Q: The target is an ACT domain-containing protein from Verrucomicrobiota, and the binder is a nanobody.

Target sequence: MEKAAIETSVPDPVKQFSIFMENKVGRLSDICRLFDEHQIHILALTTLDTTDCAITRVVVDDPQQARELLWEHSIAFSESEILAVEISGEHDVHRVLASLLQTEINVHYIYAFVSRPHGKSALAMNIEDMELAVHILNTHSHRVLSQRDISR

Starting nanobody: EVQLVESGGGLVKPGGSLRLSCAASGFTVSDYVMAWFRQAPGKEREFVSAILKGFMTHYARSVKGRFTISRDNAKNSLYLQMNSLRAEDTAVYYCAASKRFGWLDKPEYYDYWGQGTLVTVSS

The predicted pose of the binder on its target:
Amino acid sequence: MEKAAIETSVPDPVKQFSIFMENKVGRLSDICRLFDEHQIHILALTTLDTTDCAITRVVVDDPQQARELLWEHSIAFSESEILAVEISGEHDVHRVLASLLQTEINVHYIYAFVSRPHGKSALAMNIEDMELAVHILNTHSHRVLSQRDISR
Amino acid sequence: EVQLVESGGGLVKPGGSLRLSCAASGFTVSDYVMAWFRQAPGKEREFVSAILKGFMTHYARSVKGRFTISRDNAKNSLYLQMNSLRAEDTAVYYCAASKRFGWLDKPEYYDYWGQGTLVTVSS
Repeated sequence: MEKAAIETSVPDPVKQFSIFMENKVGRLSDICRLFDEHQIHILALTTLDTTDCAITRVVVDDPQQARELLWEHSIAFSESEILAVEISGEHDVHRVLASLLQTEINVHYIYAFVSRPHGKSALAMNIEDMELAVHILNTHSHRVLSQRDISR
Repeated sequence: EVQLVESGGGLVKPGGSLRLSCAASGFTVSDYVMAWFRQAPGKEREFVSAILKGFMTHYARSVKGRFTISRDNAKNSLYLQMNSLRAEDTAVYYCAASKRFGWLDKPEYYDYWGQGTLVTVSS
């Protein structure tokens, strides 16, 4: 009866890796191939090209193995928590952003999942105040995903 | 023997600037991942900034836009230019080095550490 309204926080936030690479053709493909060879599925990714390097942001279904793999291959990375929110075809990116704008929460960047966890689309968001953002999204009946929700 | 010696800490008012230096000996700074970490009283050591081979840089979000990491290969030294300082920047600042690329923002993965230099930001 009242069990469904439990989650007002994200106890197991989705992990994002920021992978630092040289600005060379094929580097993104090399990372994707490395993960694929080790059965690590990329659920979302985006690339930012800077003057000196490319930064690839990825969300994967096995962050522990991804971390070990990046370390093993001497690939420079950092790890952060990111907000993952489920979207439906009828309720688009606009509805999610409108909910967050009501509180003036700063969203630094957004990218889409390439996979469909549990059959639905999702957004990955780097956001200033994750705890408040999760509360607001839950209040407006948006589903915030945990790492457990997207991992196997 | 590898040594890292920080200097340049001190007392500064909010909004002020300070430049930290880290002199390295026993290795070439350009061959290593070089980083700054800081530790406020009663808190765990936290990542501030790193500079990789080829001048790639990474910053903690709390300092991005205010702090600039740099390296002088001729002097075998690492620097942290800190602008727009805030009270929450008060901490002991540590220079760190790792030969191996990897998890840039975790102190457990750095092999060498300096003794630290205190930065106090107070009105």

How does this design sit on the target?

A: Every structure and outcome here is computed, so a change in binding is a prediction and never a measurement. Residues are numbered sequentially along each chain, without an antibody numbering scheme.

The binder's CDR3 lies along a target strand, where G102 and L104 form backbone hydrogen bonds with target F77. Binder F101, W103 and D105 also rest on that strand, while binder R100 and Y109 meet W71 on a target helix. In CDR2, M56 touches target C53, and H58 touches target F20 and S78. Framework residue R61 reaches target H108 and N126.

Q: Call the best design so far the parent, and compare each variant with it. What does Y109D do in CDR3?

A: The variant is less likely to bind, by the model. The parent's tyrosine lies against target W71, and with aspartate there is no reliable pose. A small, charged side chain is probably a poor replacement for a ring beside tryptophan. Y109 stays.

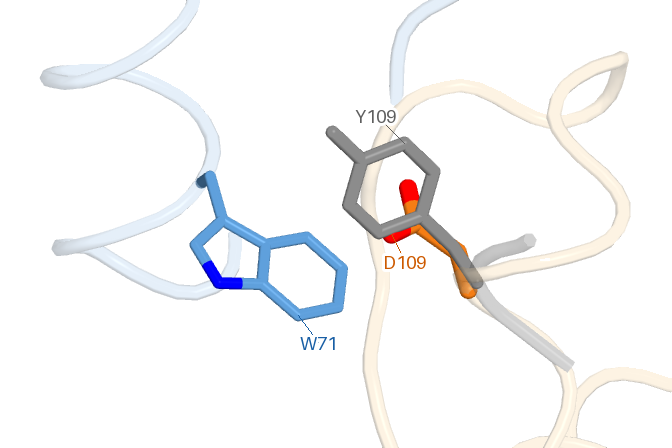
Y109D laid onto the parent's pose near target W71, with the old side chain in gray, the new one in orange and target residues in blue. Throughout, dashed lines are the polar contacts of just the one model drawn; the text counts only contacts that most of the models share.

Q: What about H58Y in CDR2?

A: It is predicted to be harmful and is dropped. Histidine rests on target F20 and S78 and hydrogen-bonds to the serine. Tyrosine may be unable to reproduce that geometry, although the variant's placement is too uncertain to tell.

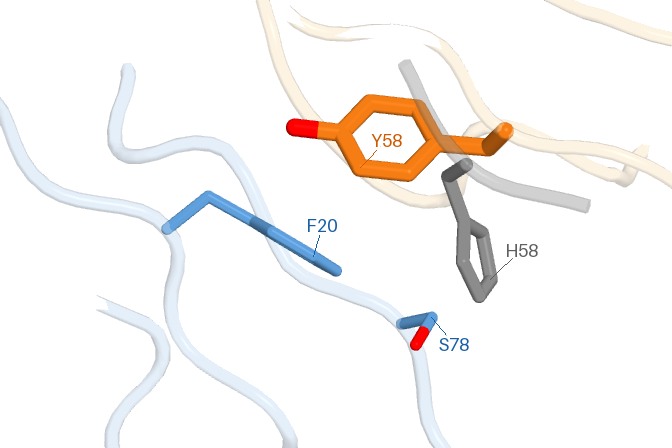
H58Y with target F20 and S78.

Q: And L104A in CDR3?

A: The model makes this variant less likely to bind, so leucine remains. L104 covers target F20, A76 and F77, and the alanine version finds no dependable position. Alanine can still form backbone hydrogen bonds, which suggests that the cost comes from lost hydrophobic packing.

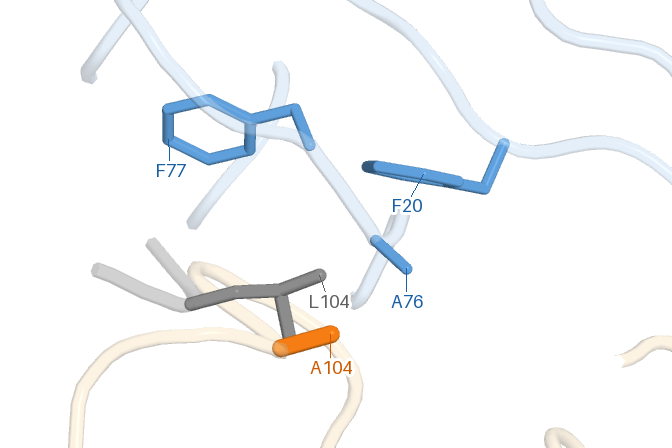
L104A with target F20, A76 and F77.

Q: How does F101R fare in the same loop?

A: It is predicted to be helpful, and the variant becomes the parent. Both phenylalanine and arginine lean on target A76, so the contacts do not explain the gain. A flexible, positive side chain may suit the surroundings, which include acidic target E22.

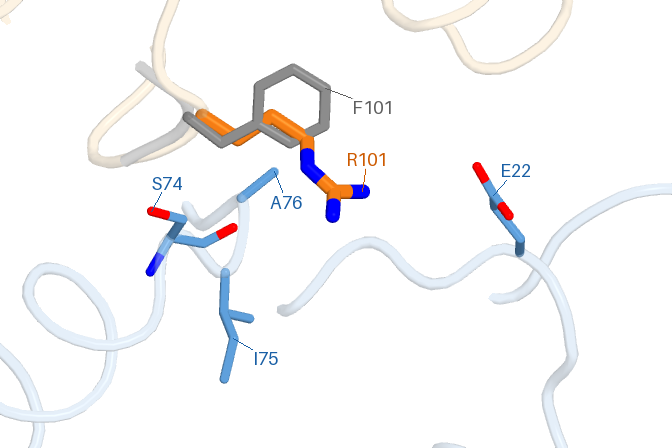
F101R with target E22, S74, I75 and A76.

Q: What happens with F55N in CDR2?

A: The design is more likely to bind, by the model, and N55 is carried forward with R101. The phenylalanine sits against target E22, D52 and C53, whereas asparagine makes no lasting contact. Possibly a large hydrophobic ring is unwelcome beside two acidic loop residues that prefer water. A contact is not necessarily worth keeping.

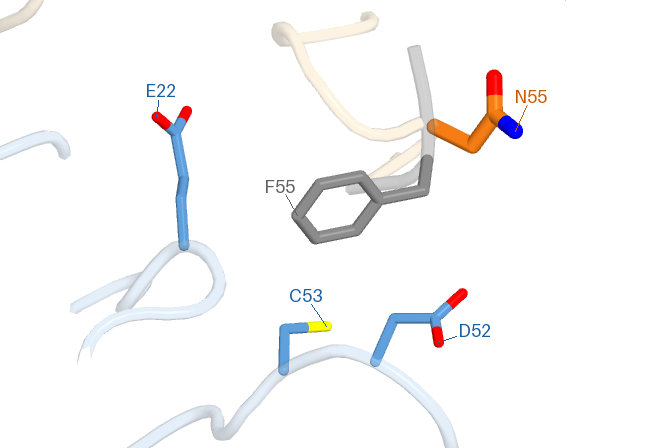
F55N with target E22, D52 and C53.

Q: What does D105N do in CDR3?

A: It is predicted to be very harmful, and the parent is unchanged. The aspartate touches target S78 and hydrogen-bonds to the backbone of target E79; the variant cannot be placed with confidence. Asparagine is similar in size but neutral, so this particular parent may depend on the charge, or on the carboxylate as a hydrogen-bond acceptor.

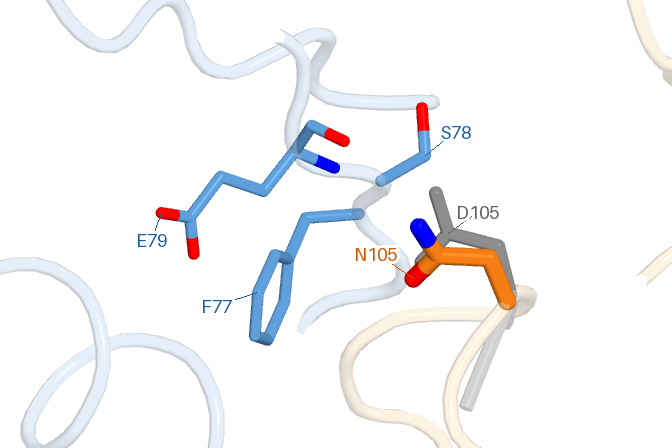
D105N laid onto the parent's pose, with target F77, S78 and E79.

Q: And R100N, also in CDR3?

A: By the model, that variant is far less likely to bind, so arginine stays. R100 lies along target W71 and hydrogen-bonds to its backbone. No trustworthy pose emerges with asparagine, which is probably too short to do both jobs.

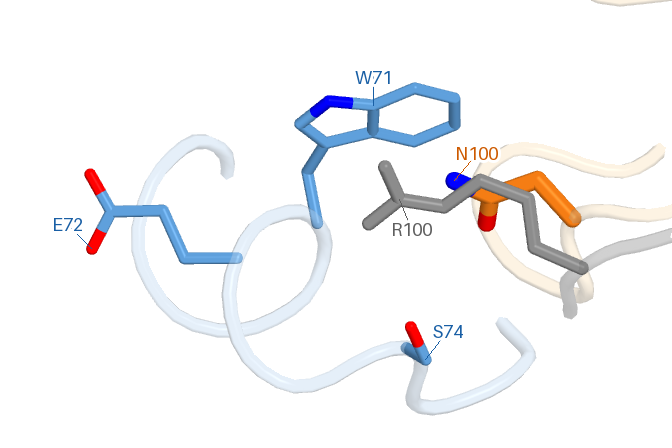
R100N with target W71, E72 and S74.

Q: What comes of W103D in that loop?

A: The substitution is predicted to be helpful and joins the parent. Tryptophan touches target R67, F77 and E79. Aspartate keeps the packing on F77 but puts a negative charge near E79, which would normally be unfavorable.

Elsewhere, binder R61 gains a hydrogen bond to target H108 and binder R101 settles against target S74 and I75, while binder D105 stops packing against target S78. The local contacts do not explain the result, but removing the bulky ring may let the rest of the binder seat better.

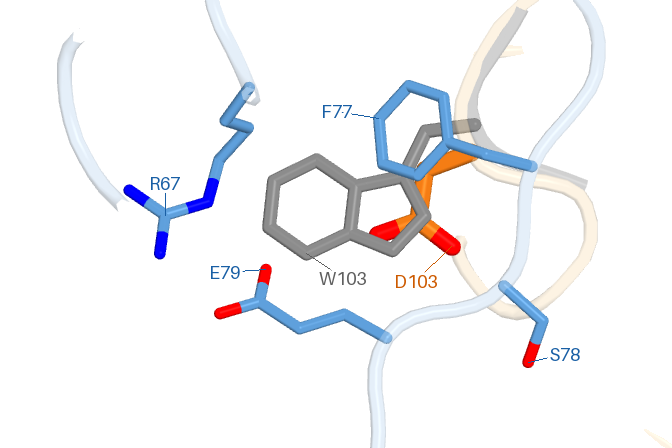
W103D with target R67, F77, S78 and E79.

Q: What about L104W next door?

A: This variant is much less likely to bind, by the model, and is set aside. Leucine fits against target F20 and A76 while its backbone pairs with target F77. Tryptophan leaves the pose unresolved, perhaps because it pushes those backbones apart. With alanine also unfavorable, the site seems to need a medium-sized hydrophobic residue.

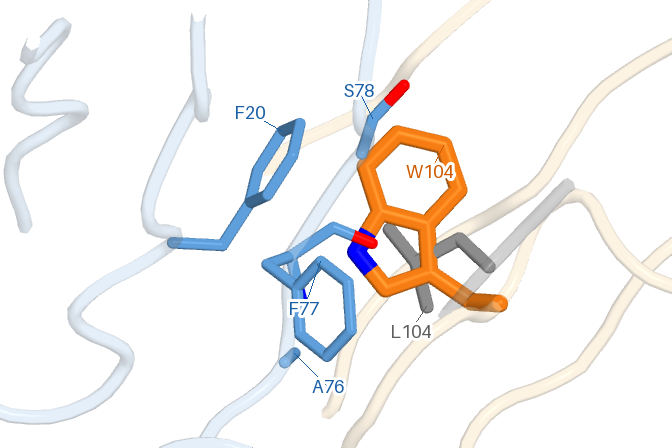
L104W laid onto the parent's pose, with target F20, A76, F77 and S78.

Q: How does H58P fare in CDR2?

A: It is predicted to be strongly harmful, so the parent stands. Proline has neither histidine's aromatic ring for target F20 nor its hydrogen-bonding group for target S78, and it may distort the binder's backbone. The model offers no convincing complex that could separate these explanations.

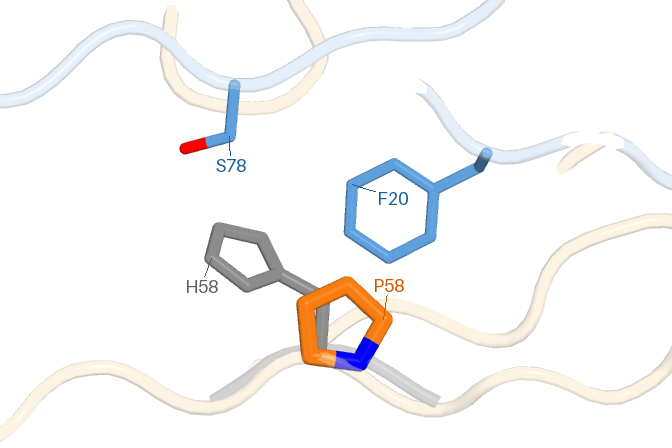
H58P laid onto the parent's pose, with target F20 and S78.

Q: And G102E in CDR3?

A: Binding becomes far less likely, by the model, and glycine is kept. G102 pairs backbone to backbone with target F77, while the glutamate variant has no settled position. Such a close approach probably leaves little room for a side chain, or needs a backbone shape that glycine adopts most easily.

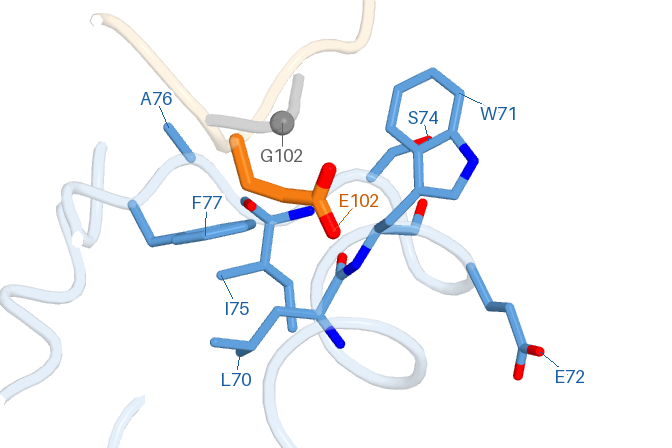
G102E laid onto the parent's pose, with target residues including W71, I75, A76 and F77.

Q: What if L52G in CDR2 comes with R101E and Y109W in CDR3?

A: Together they are predicted to be very harmful, and none is kept. In the parent, binder L52 touches target E22. Binder R101 forms a salt bridge with that glutamate and rests on target S74, I75 and A76, and binder Y109 meets target W71.

The variant cannot be positioned reliably. Glycine removes packing, glutamate could repel target E22, and tryptophan adds bulk, but the blame cannot be assigned to any one of them.

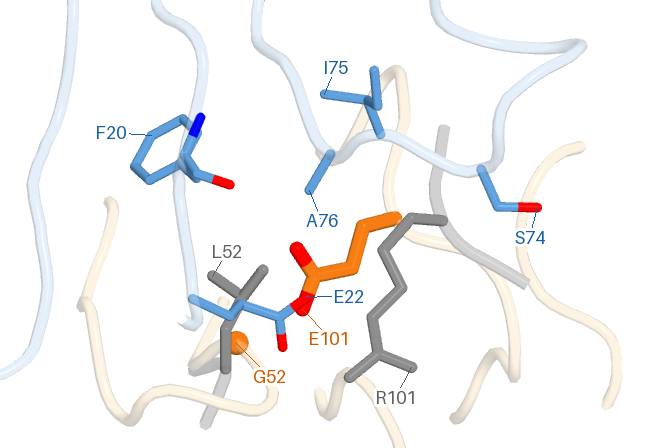
R101E and L52G laid onto the parent's pose, with target F20, E22, S74, I75 and A76.

Q: What about M56V in CDR2 with R100L and Y109F in CDR3?

A: The model rates this variant far less likely to bind, and the parent again stays. Binder M56 spans target F20, M21, E22 and C53, while binder R100 and Y109 hold target W71. Valine has less reach than methionine, leucine lacks arginine's hydrogen-bonding tip, and phenylalanine lacks tyrosine's hydroxyl. Any of these could matter, and there is no credible pose to distinguish them.

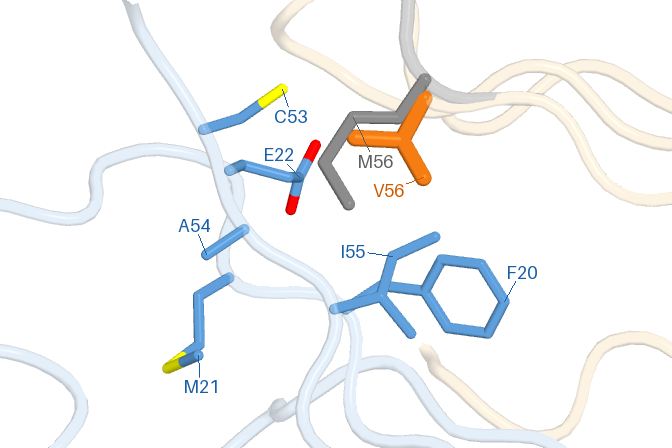
M56V laid onto the parent's pose, with target residues including F20, M21, E22 and C53.

Q: And H58W in CDR2 with R101P and D105N in CDR3?

A: The combination is predicted to be helpful, and all three enter the parent. W58 loses histidine's hydrogen bond but still covers target F20 and S78, and extends to target C53 and I55. P101 keeps target S74 and A76, giving up I75 and the E22 salt bridge. N105 hydrogen-bonds to target S78, as the parent's aspartate does.

Around them, binder T57 gains a backbone hydrogen bond with target D52, binder M56 reaches target A54, and binder D103 touches target S78. Binder K53 loses its hold on target E22.

Broader aromatic packing and a stiffer loop are plausible reasons, though no substitution is isolated. D105N alone is predicted to be very harmful in an earlier parent, so either its new neighbors, including D103, make it tolerable or the other changes outweigh its cost.

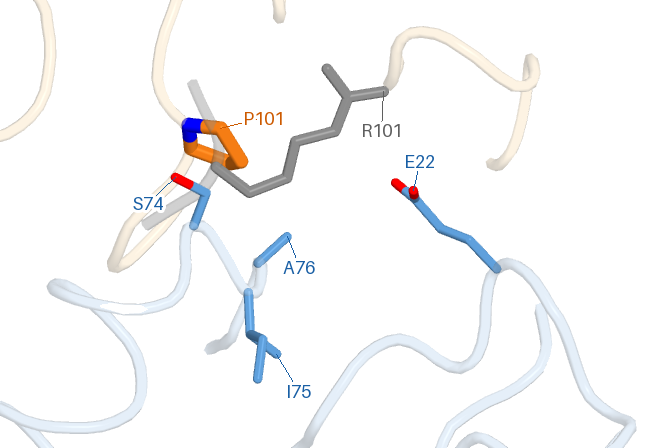
R101P with target E22, S74, I75 and A76.

Q: What do M56P and T57P in CDR2 do alongside R100K in CDR3?

A: They leave the design less likely to bind, by the model, and are not adopted. P56 retains target C53 but loses F20, E22 and A54. P57 loses the backbone bond to target D52, consistent with proline's restricted shape and missing amide hydrogen. K100 keeps both interactions with target W71 and adds contact with S74, but loses the bond to the E72 backbone.

Binder L52 also comes off target F20 and E22, and binder W58 off target C53. This suggests a loosened CDR2, though the individual effects cannot be separated.

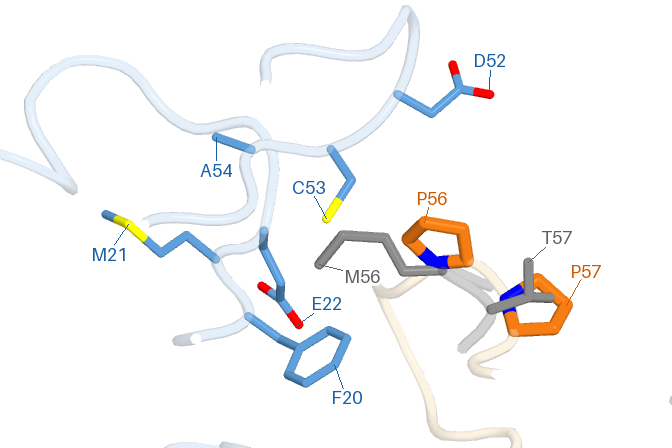
M56P and T57P with target F20, M21, E22, D52, C53 and A54.

Q: Which design ranks best overall?

A: The one carrying F55N, H58W, F101P, W103D and D105N relative to the start. By the model, it is far more likely to bind than the starting design, and its interface is predicted with confidence.

Final sequence: EVQLVESGGGLVKPGGSLRLSCAASGFTVSDYVMAWFRQAPGKEREFVSAILKGNMTWYARSVKGRFTISRDNAKNSLYLQMNSLRAEDTAVYYCAASKRPGDLNKPEYYDYWGQGTLVTVSS

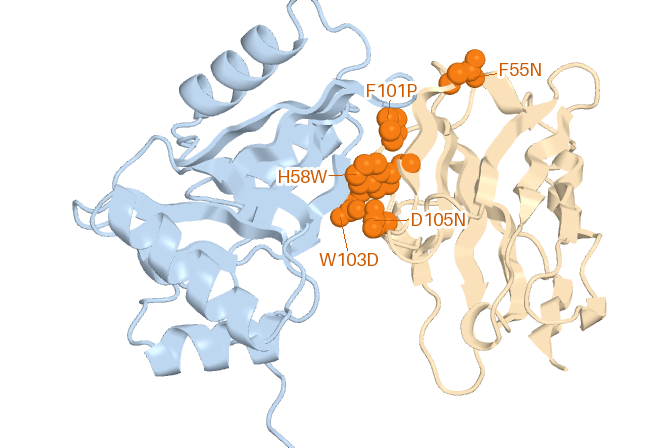
The whole final complex, with the target in pale blue, the binder in pale orange and side chains that differ from the start as orange spheres.

Q: What does this target want from a binder?

A: The predictions favor a CDR3 that pairs its backbone with target F77, using glycine at binder position 102 and a medium-sized hydrophobic leucine at 104. At target W71, they favor a long hydrogen-bond donor, R100, and an aromatic ring, Y109. In CDR2, the best design covers the patch around target F20 and C53 with flexible M56 and broad W58, while the T57 backbone bonds to target D52. Framework R61 adds contacts with target H108 and N126.

Small polar side chains are preferred over the starting aromatics at binder positions 55 and 103. Position 101 accommodates arginine or, in combination, proline, and 105 offers a hydrogen bond to target S78, with asparagine supported only alongside other changes. The predictions argue against shrinking or enlarging L104, putting glutamate at 102, using short polar residues at 100 or 109, and introducing proline across binder positions 56 to 58.